Scientist: The target is a bacterial Mth938-like domain-containing protein, possibly just one domain of it: MRIDFYSFGEVVINGKKYTSDVIIFPNKVNSSWWRKEGHELNMEDIKGIIEAAPKVLIVGTGAFGYVEVKQEVKEFLKSNNIELIAEPTDKSCKLYNEKFQAEEQVIAALHLTC

The starting design is a minibinder of 64 residues: SMSYEDVLRALENGDYSLEVMKGIMELVKNGKLTRGQIDRLLALMPPQKRAAMRDPVEYVLARQ

Computed backbone of the complex, before any changes:
């Protein structure tokens, strides 16, 4: 999947506009994704990502970078050899496109607002 | 970096781009805006963007 552009509260992926948080898999977008705590990413938020077993997980921490990836998540990803990149969502979109174009096994989980 | 006047003018011209939103948040983080200026900037946003911006503004202000 390719990110066409991102703006505050919206992202366009393969020509389709999304206004809620998304997970971008290689061949699909999950637009029903939500997190239990608004400013956190916890283990229960990444179950579908774990099942897909990517080499790289990119986390878009919001337009202003206020989503905290909890330590338990960081430790789990490290022990399963999944590289974590957590950046503000505009930077995360650019990194995702670069890795996707390089044919890396990458998934992006994007928070679109704060 | 954008000043208060820069972001005010942008919102008055209907510019709700990520660059403008980041400019506003940078001003809030750096203590460069009065409460009245913050309220004015929020009021110029479409309702959906205003609602989405209120949380990060309050989050930052609570930590100062």
């Amino acid at each position: 999947m390719r990110i066409d552009f991102y703006s505050f509260g919206e992202v366009v992926i393969n020509g389709k506009k999304y206004t809620s948080d998304v997970i971008i898999f290689p061949n699909k977008v999950n637009s029903s994704w939500w997190r239990k705590e608004g400013h956190e990413l916890n283990m229960e938020d990444i179950k579908g990502i774990i099942e897909a077993a990517p080499k790289v997980l990119i986390v878009g921490t919001g337009a202003f970078g206020y989503v905290e990836v909890k330590q338990e998540v960081k430790e789990f990803l490290k022990s399963n050899n999944i590289e974590l990149i957590a950046e503000p969502t505009d930077k995360s979109c650019k990194l995702y496109n670069e890795k996707f174009q390089a044919e890396e096994q990458v998934i992006a989980a994007l928070h679109l607002t704060c | 970096s954008m000043s208060y006047e820069d972001v005010l003018r942008a919102l008055e011209n209907g510019d709700y781009s990520l660059e403008v939103m980041k400019g506003i948040m940078e001003l809030v983080k750096n203590g460069k805006l009065t409460r009245g200026q913050i309220d004015r900037l929020l009021a110029l946003m479409p309702p959906q963007k205003r609602a989405a911006m209120r949380d990060p503004v309050e989050y930052v202000l609570a930590r100062q």

Where do the two meet?

Colleague: At a site made largely of target loops, which present the aromatic Phe8, Phe64 and Tyr66 along with His39, Thr113 and Cys114. The target also contributes Tyr6, Ser7 and Glu10 from strands and Asp90 from a helix. The binder lays its second and fourth helices against this surface. Every structure and binding outcome here comes from prediction, not measurement.

Scientist: Call the best design at any moment the parent, and compare each trial with it. What does L18E+Y59F do?

Colleague: The pair is computed to be strongly unfavorable. In the parent, binder Leu18 rests against target Tyr6, Phe8 and Asp90, while binder Tyr59 lies against target His39 and Tyr66. The variant has no reliable placement, so its contacts are unknown. Glutamate may be repelled by Asp90, and phenylalanine lacks the tyrosine hydroxyl, but this trial cannot separate the two effects.

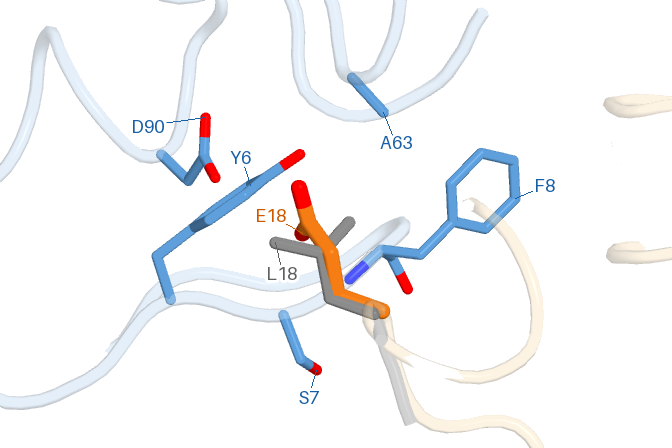
L18E is shown near target Tyr6, Phe8 and Asp90, with the old side chain gray, the new one orange and target residues blue. Here and below, any dashes link polar atoms that lie close in one sampled model; only those that persist from model to model count as bonds in the text.

Scientist: What about D55L, in the fourth helix?

Colleague: It is also computed to be very unfavorable. Binder Asp55 forms a hydrogen bond with target His39, which a leucine side chain cannot do. Losing that bond is a plausible cause, though the variant's position is too uncertain to inspect.

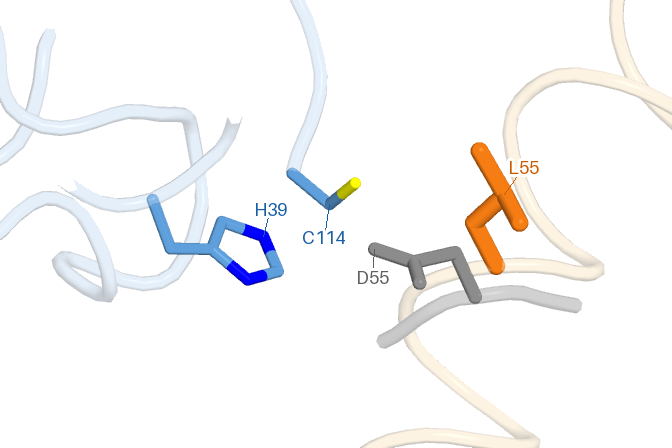
D55L is shown with target His39 and Cys114.

Scientist: And L18R, in the second helix?

Colleague: Unfavorable by a large computed margin, with no dependable bound arrangement. Arginine might in principle pair with target Asp90, but it replaces a compact hydrophobic group that also meets target Tyr6 and Phe8. I infer that this spot poorly accommodates a long, charged side chain.

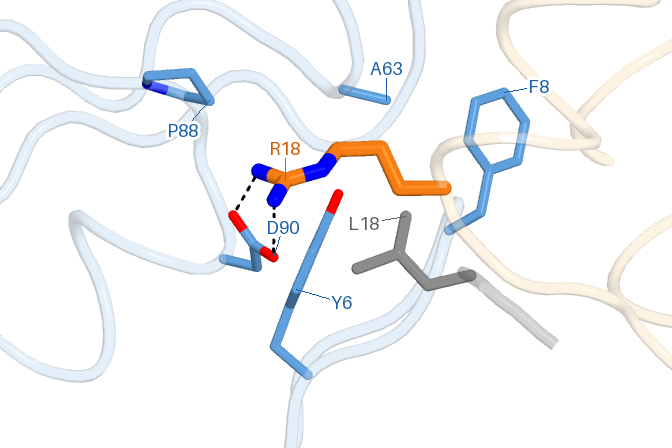
L18R appears among target Tyr6, Phe8, Ala63, Pro88 and Asp90.

Scientist: How does D55H fare?

Colleague: It is computed to be strongly unfavorable, and again the complex is too uncertain to give contacts. Histidine can form hydrogen bonds, but differs from aspartate in shape and charge. Polarity alone seems insufficient to replace this parent's link to target His39.

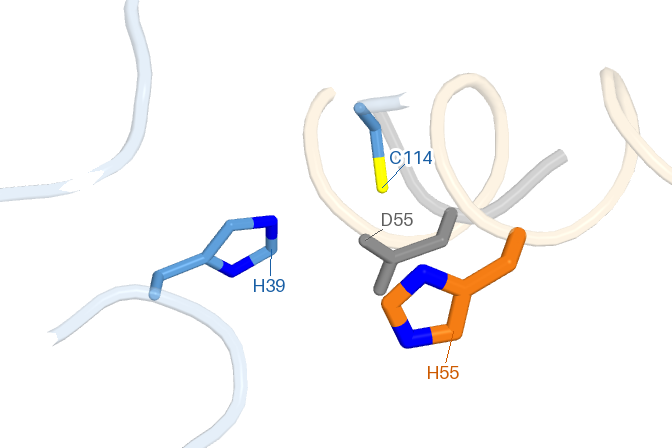
D55H is drawn beside target His39 and Cys114.

Scientist: What happens with M53L+D55L?

Colleague: The computed effect is highly unfavorable, so the starting design remains the parent. Binder Met53 sits against target Phe8 and Phe64, and with no trustworthy model of the variant, we cannot see whether branched leucine does the same. Because D55L is very costly alone, this says little about M53L.

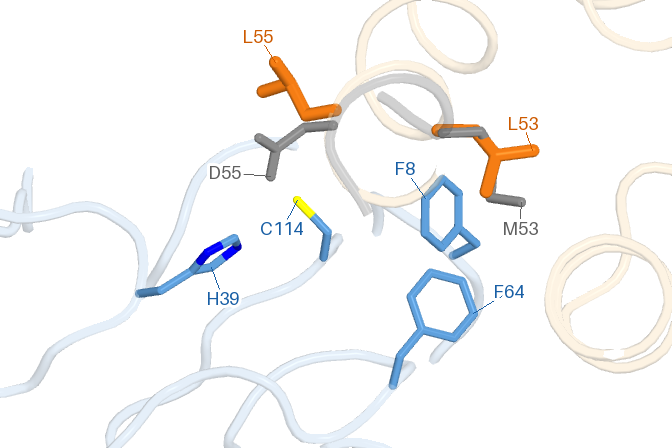
M53L+D55L is shown with target Phe8, His39, Phe64 and Cys114.

Scientist: What does M21F do in the second helix?

Colleague: It is computed to be strongly favorable and is carried forward. Binder Phe21 touches target Phe8 and Phe64, just as methionine does. Elsewhere, binder Lys49 gains packing against Phe8, and binder Pro56 loses contact with target Cys114. A rigid ring may fit the two target rings better in this parent, although its unchanged partners do not by themselves explain so large a gain.

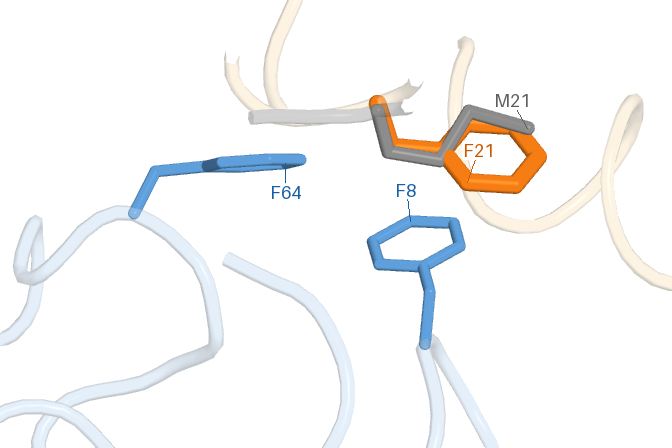
M21F is shown with target Phe8 and Phe64.

Scientist: And P56I on that parent?

Colleague: This substitution is computed to be favorable, so the parent now carries M21F+P56I. In the fourth helix, binder Pro56 reaches target Phe64 and Tyr66. Isoleucine keeps both and adds target Phe8, Thr113 and Cys114. A backbone hydrogen bond also appears between binder Leu18 and target Ser7. The larger, branched side chain probably fills the space among the loops more fully, and removing proline may help the helix too.

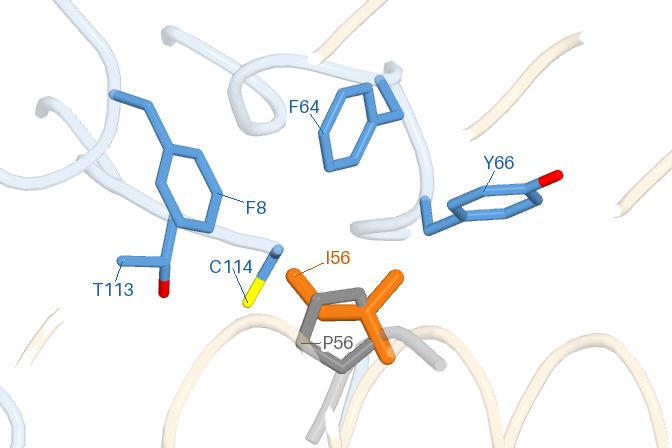
P56I is drawn among target Phe8, Phe64, Tyr66, Thr113 and Cys114.

Scientist: How about M25Q?

Colleague: It is computed to be about neutral and is not kept. Binder Met25, in the second helix, leans on target Phe64 and Tyr66. Glutamine preserves that packing and adds a hydrogen bond to Tyr66. The new bond may merely repay the cost of taking an amide out of water.

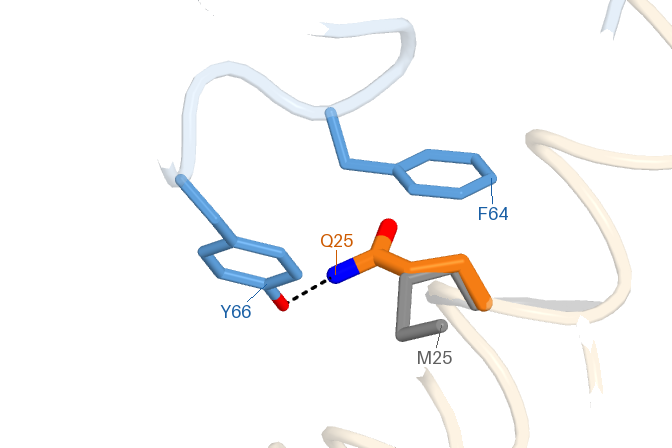
M25Q appears with target Phe64 and Tyr66.

Scientist: What comes of K29R+I56T?

Colleague: Together they are computed to be unfavorable. Binder position 29, in the second helix, only grazes target Tyr66 as either lysine or arginine. Binder Thr56 retains target Phe64, Tyr66 and Cys114 but gives up Phe8 and Thr113. Target Ser7 gains a hydrogen bond from binder Lys49 and loses its backbone bond with binder Leu18. The smaller, more polar threonine is the likelier cause, though neither substitution is isolated.

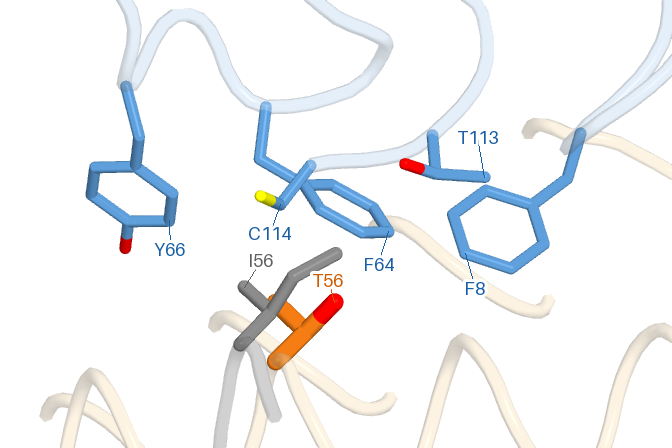
I56T is shown among target Phe8, Phe64, Tyr66, Thr113 and Cys114.

Scientist: And Y16A+Y59E?

Colleague: That trial is computed to be very unfavorable. Binder Tyr16, in a loop, makes a backbone hydrogen bond with target Ser7. Alanine hardly reaches that serine, and binder Leu18 loses its bond there as well. Binder Glu59 still touches target His39 and adds a hydrogen bond to it, but lacks tyrosine's contact with target Tyr66. Either the lost backbone bonds or the lost aromatic packing could be responsible, or both.

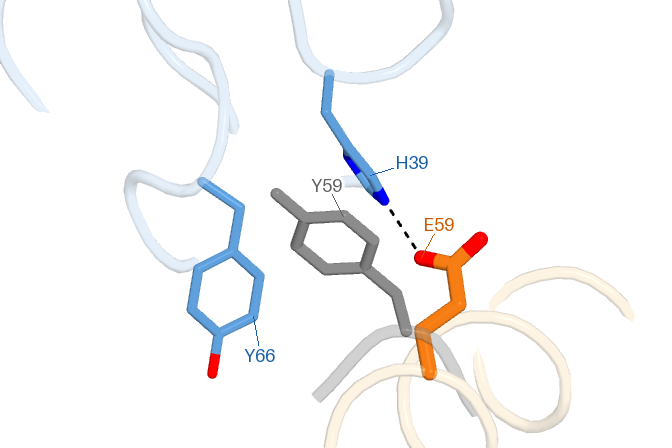
Y59E is drawn with target His39 and Tyr66.

Scientist: What does the reversal F21M give?

Colleague: Essentially no computed change, so the parent keeps Phe21. Both side chains contact target Phe8 and Phe64, and the contacts do not explain why this exchange matters so much in the starting design and so little here. The parent now has Ile56, which touches the same two rings and may make phenylalanine less necessary. A substitution's value can depend on its neighbors.

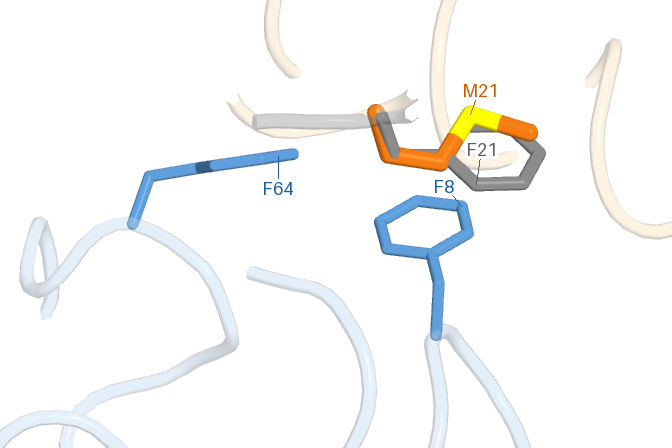
F21M is shown beside target Phe8 and Phe64.

Scientist: How does K49W compare?

Colleague: It is computed to be unfavorable. In the parent's fourth helix, Lys49 lies against target Phe8, donates a hydrogen bond to its backbone and forms a salt bridge with target Glu10. Tryptophan keeps only the packing. Binder Leu18 also loses its bond to target Ser7, and binder Ile56 its contact with target Thr113. Extra aromatic surface apparently cannot replace what lysine's charged tip supplies.

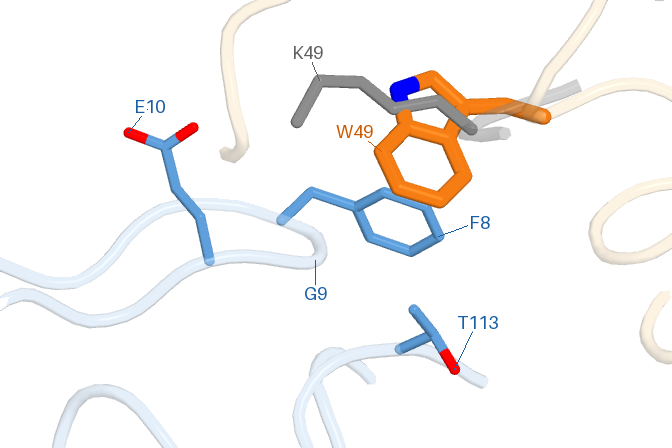
K49W appears with target Phe8, Gly9, Glu10 and Thr113.

Scientist: What about D39N, in the binder's third helix?

Colleague: The computed result is roughly neutral, and the parent stays. Neither aspartate nor asparagine makes a lasting contact with the target there, which fits the lack of response to removing the charge.

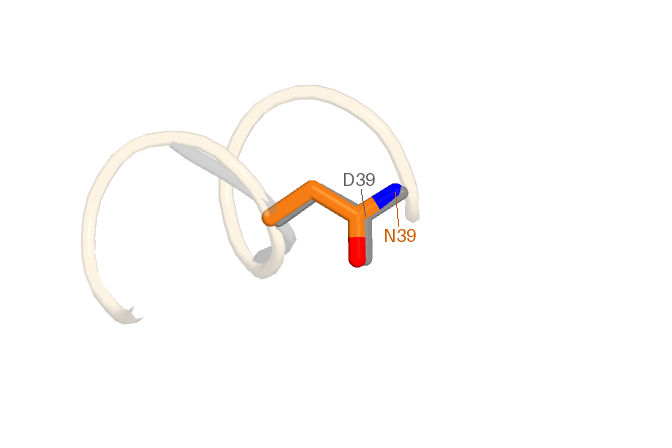
D39N is shown with no target residue close enough to draw.

Scientist: And K22Y?

Colleague: It too is computed to make little difference and is not adopted. Binder Lys22, in the second helix, touches target Phe64 and forms a salt bridge with target Asp90. Tyrosine keeps only the Phe64 contact, while binder Leu18 trades its backbone bond with target Ser7 for packing. Either this salt bridge contributes little or the ring compensates for it.

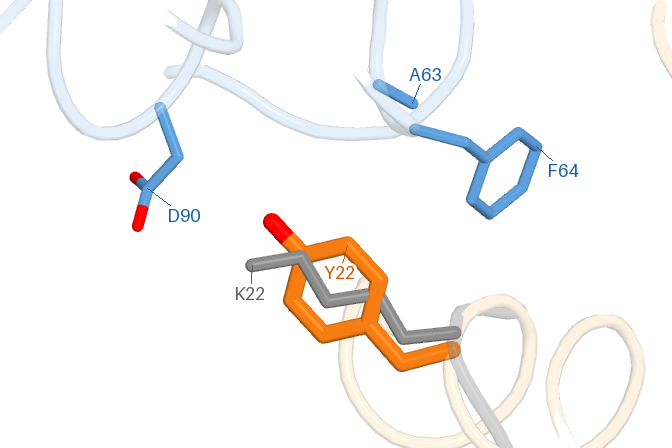
K22Y is drawn near target Ala63, Phe64 and Asp90.

Scientist: What does L18R do on the current parent?

Colleague: Once more it is computed to be strongly unfavorable. Here binder Leu18 nestles against target Tyr6 and Asp90 and has its backbone bond to target Ser7, whereas the arginine variant cannot be placed with confidence. The gains elsewhere do not seem to make a long, charged residue acceptable here.

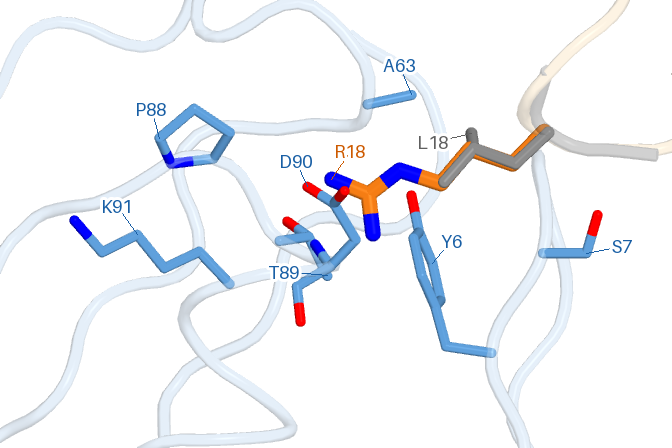
The L18R variant is laid onto the earlier design's pose, near target Tyr6, Ser7 and Asp90.

Scientist: How does F21Y+Y59S turn out?

Colleague: The combination is computed to be unfavorable. Binder Tyr21 maintains the contacts with target Phe8 and Phe64, but binder Ser59 loses target Tyr66 and only brushes target His39. Removing the ring at 59 is the more visible explanation, although a cost from the new hydroxyl at 21 cannot be excluded.

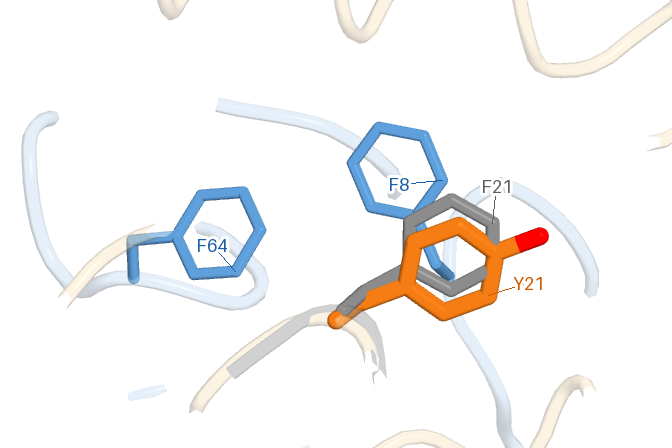
F21Y is shown with target Phe8 and Phe64.

Scientist: And D55R+Y59W?

Colleague: This pair is computed to be favorable and is carried forward. Binder Trp59 keeps tyrosine's packing against target His39 and Tyr66 and adds a hydrogen bond to His39. Binder Asp55 has no persistent target contact in this parent, nor does arginine, which may explain why replacing it is acceptable now but costly in the starting design. The contacts point toward tryptophan's broad ring and hydrogen bond, but neither substitution can be credited alone.

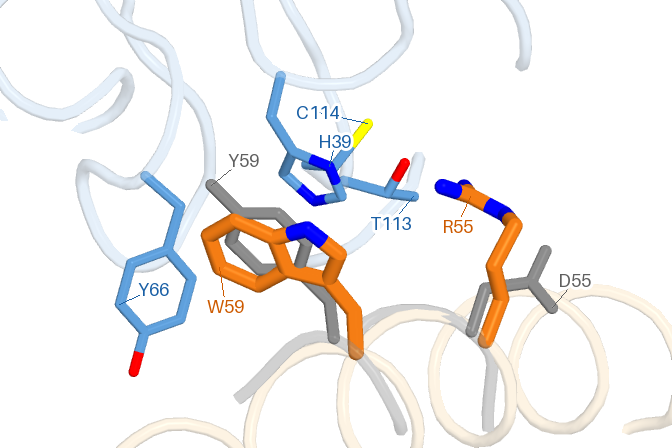
D55R+Y59W is drawn with target His39, Tyr66, Thr113 and Cys114.

Scientist: Which design is best overall?

Colleague: The one carrying M21F+D55R+P56I+Y59W. It is computed to be far more favorable than the start, and its interface is predicted with confidence. Its sequence is: SMSYEDVLRALENGDYSLEVFKGIMELVKNGKLTRGQIDRLLALMPPQKRAAMRRIVEWVLARQ

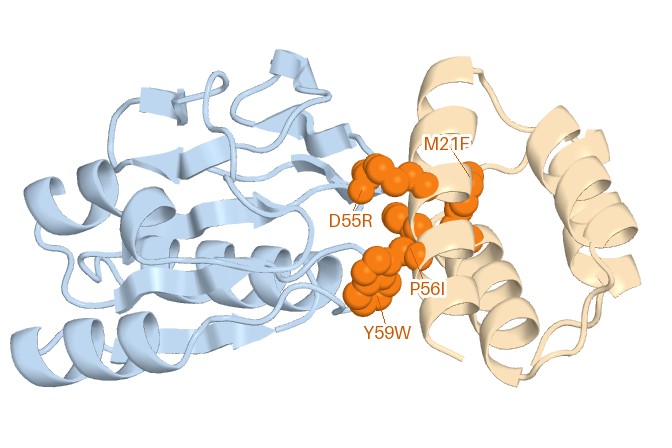
The whole final complex shows the target in pale blue and the binder in pale orange, with side chains that differ from the start as orange spheres.

Scientist: So what does this target want from a binder?

Colleague: The predictions favor hydrophobic coverage of target Phe8, Phe64 and Tyr66. That means a branched, nonpolar isoleucine at binder position 56 and phenylalanine at 21, where methionine does about as well once Ile56 is present. Binder Met25, Ala52, Met53 and Val60 complete this surface. Glutamine is tolerated at 25, while the other three are not tested individually.

Around that patch, they favor binder Leu18 against target Tyr6, backbone bonds from binder positions 16 and 18 to target Ser7, and binder Lys49 reaching target Glu10 and the Phe8 backbone. At binder position 59 they lean toward a large aromatic that spans target His39 and Tyr66 and can form a hydrogen bond, though that evidence comes entirely from paired substitutions. Binder position 22 accepts lysine or tyrosine.

In the binder, the predictions argue against charge at 18, tryptophan at 49 and, less certainly, a small polar residue at 56 or loss of the ring at 59. They also favor keeping binder Asp55 for as long as it holds a hydrogen bond to target His39.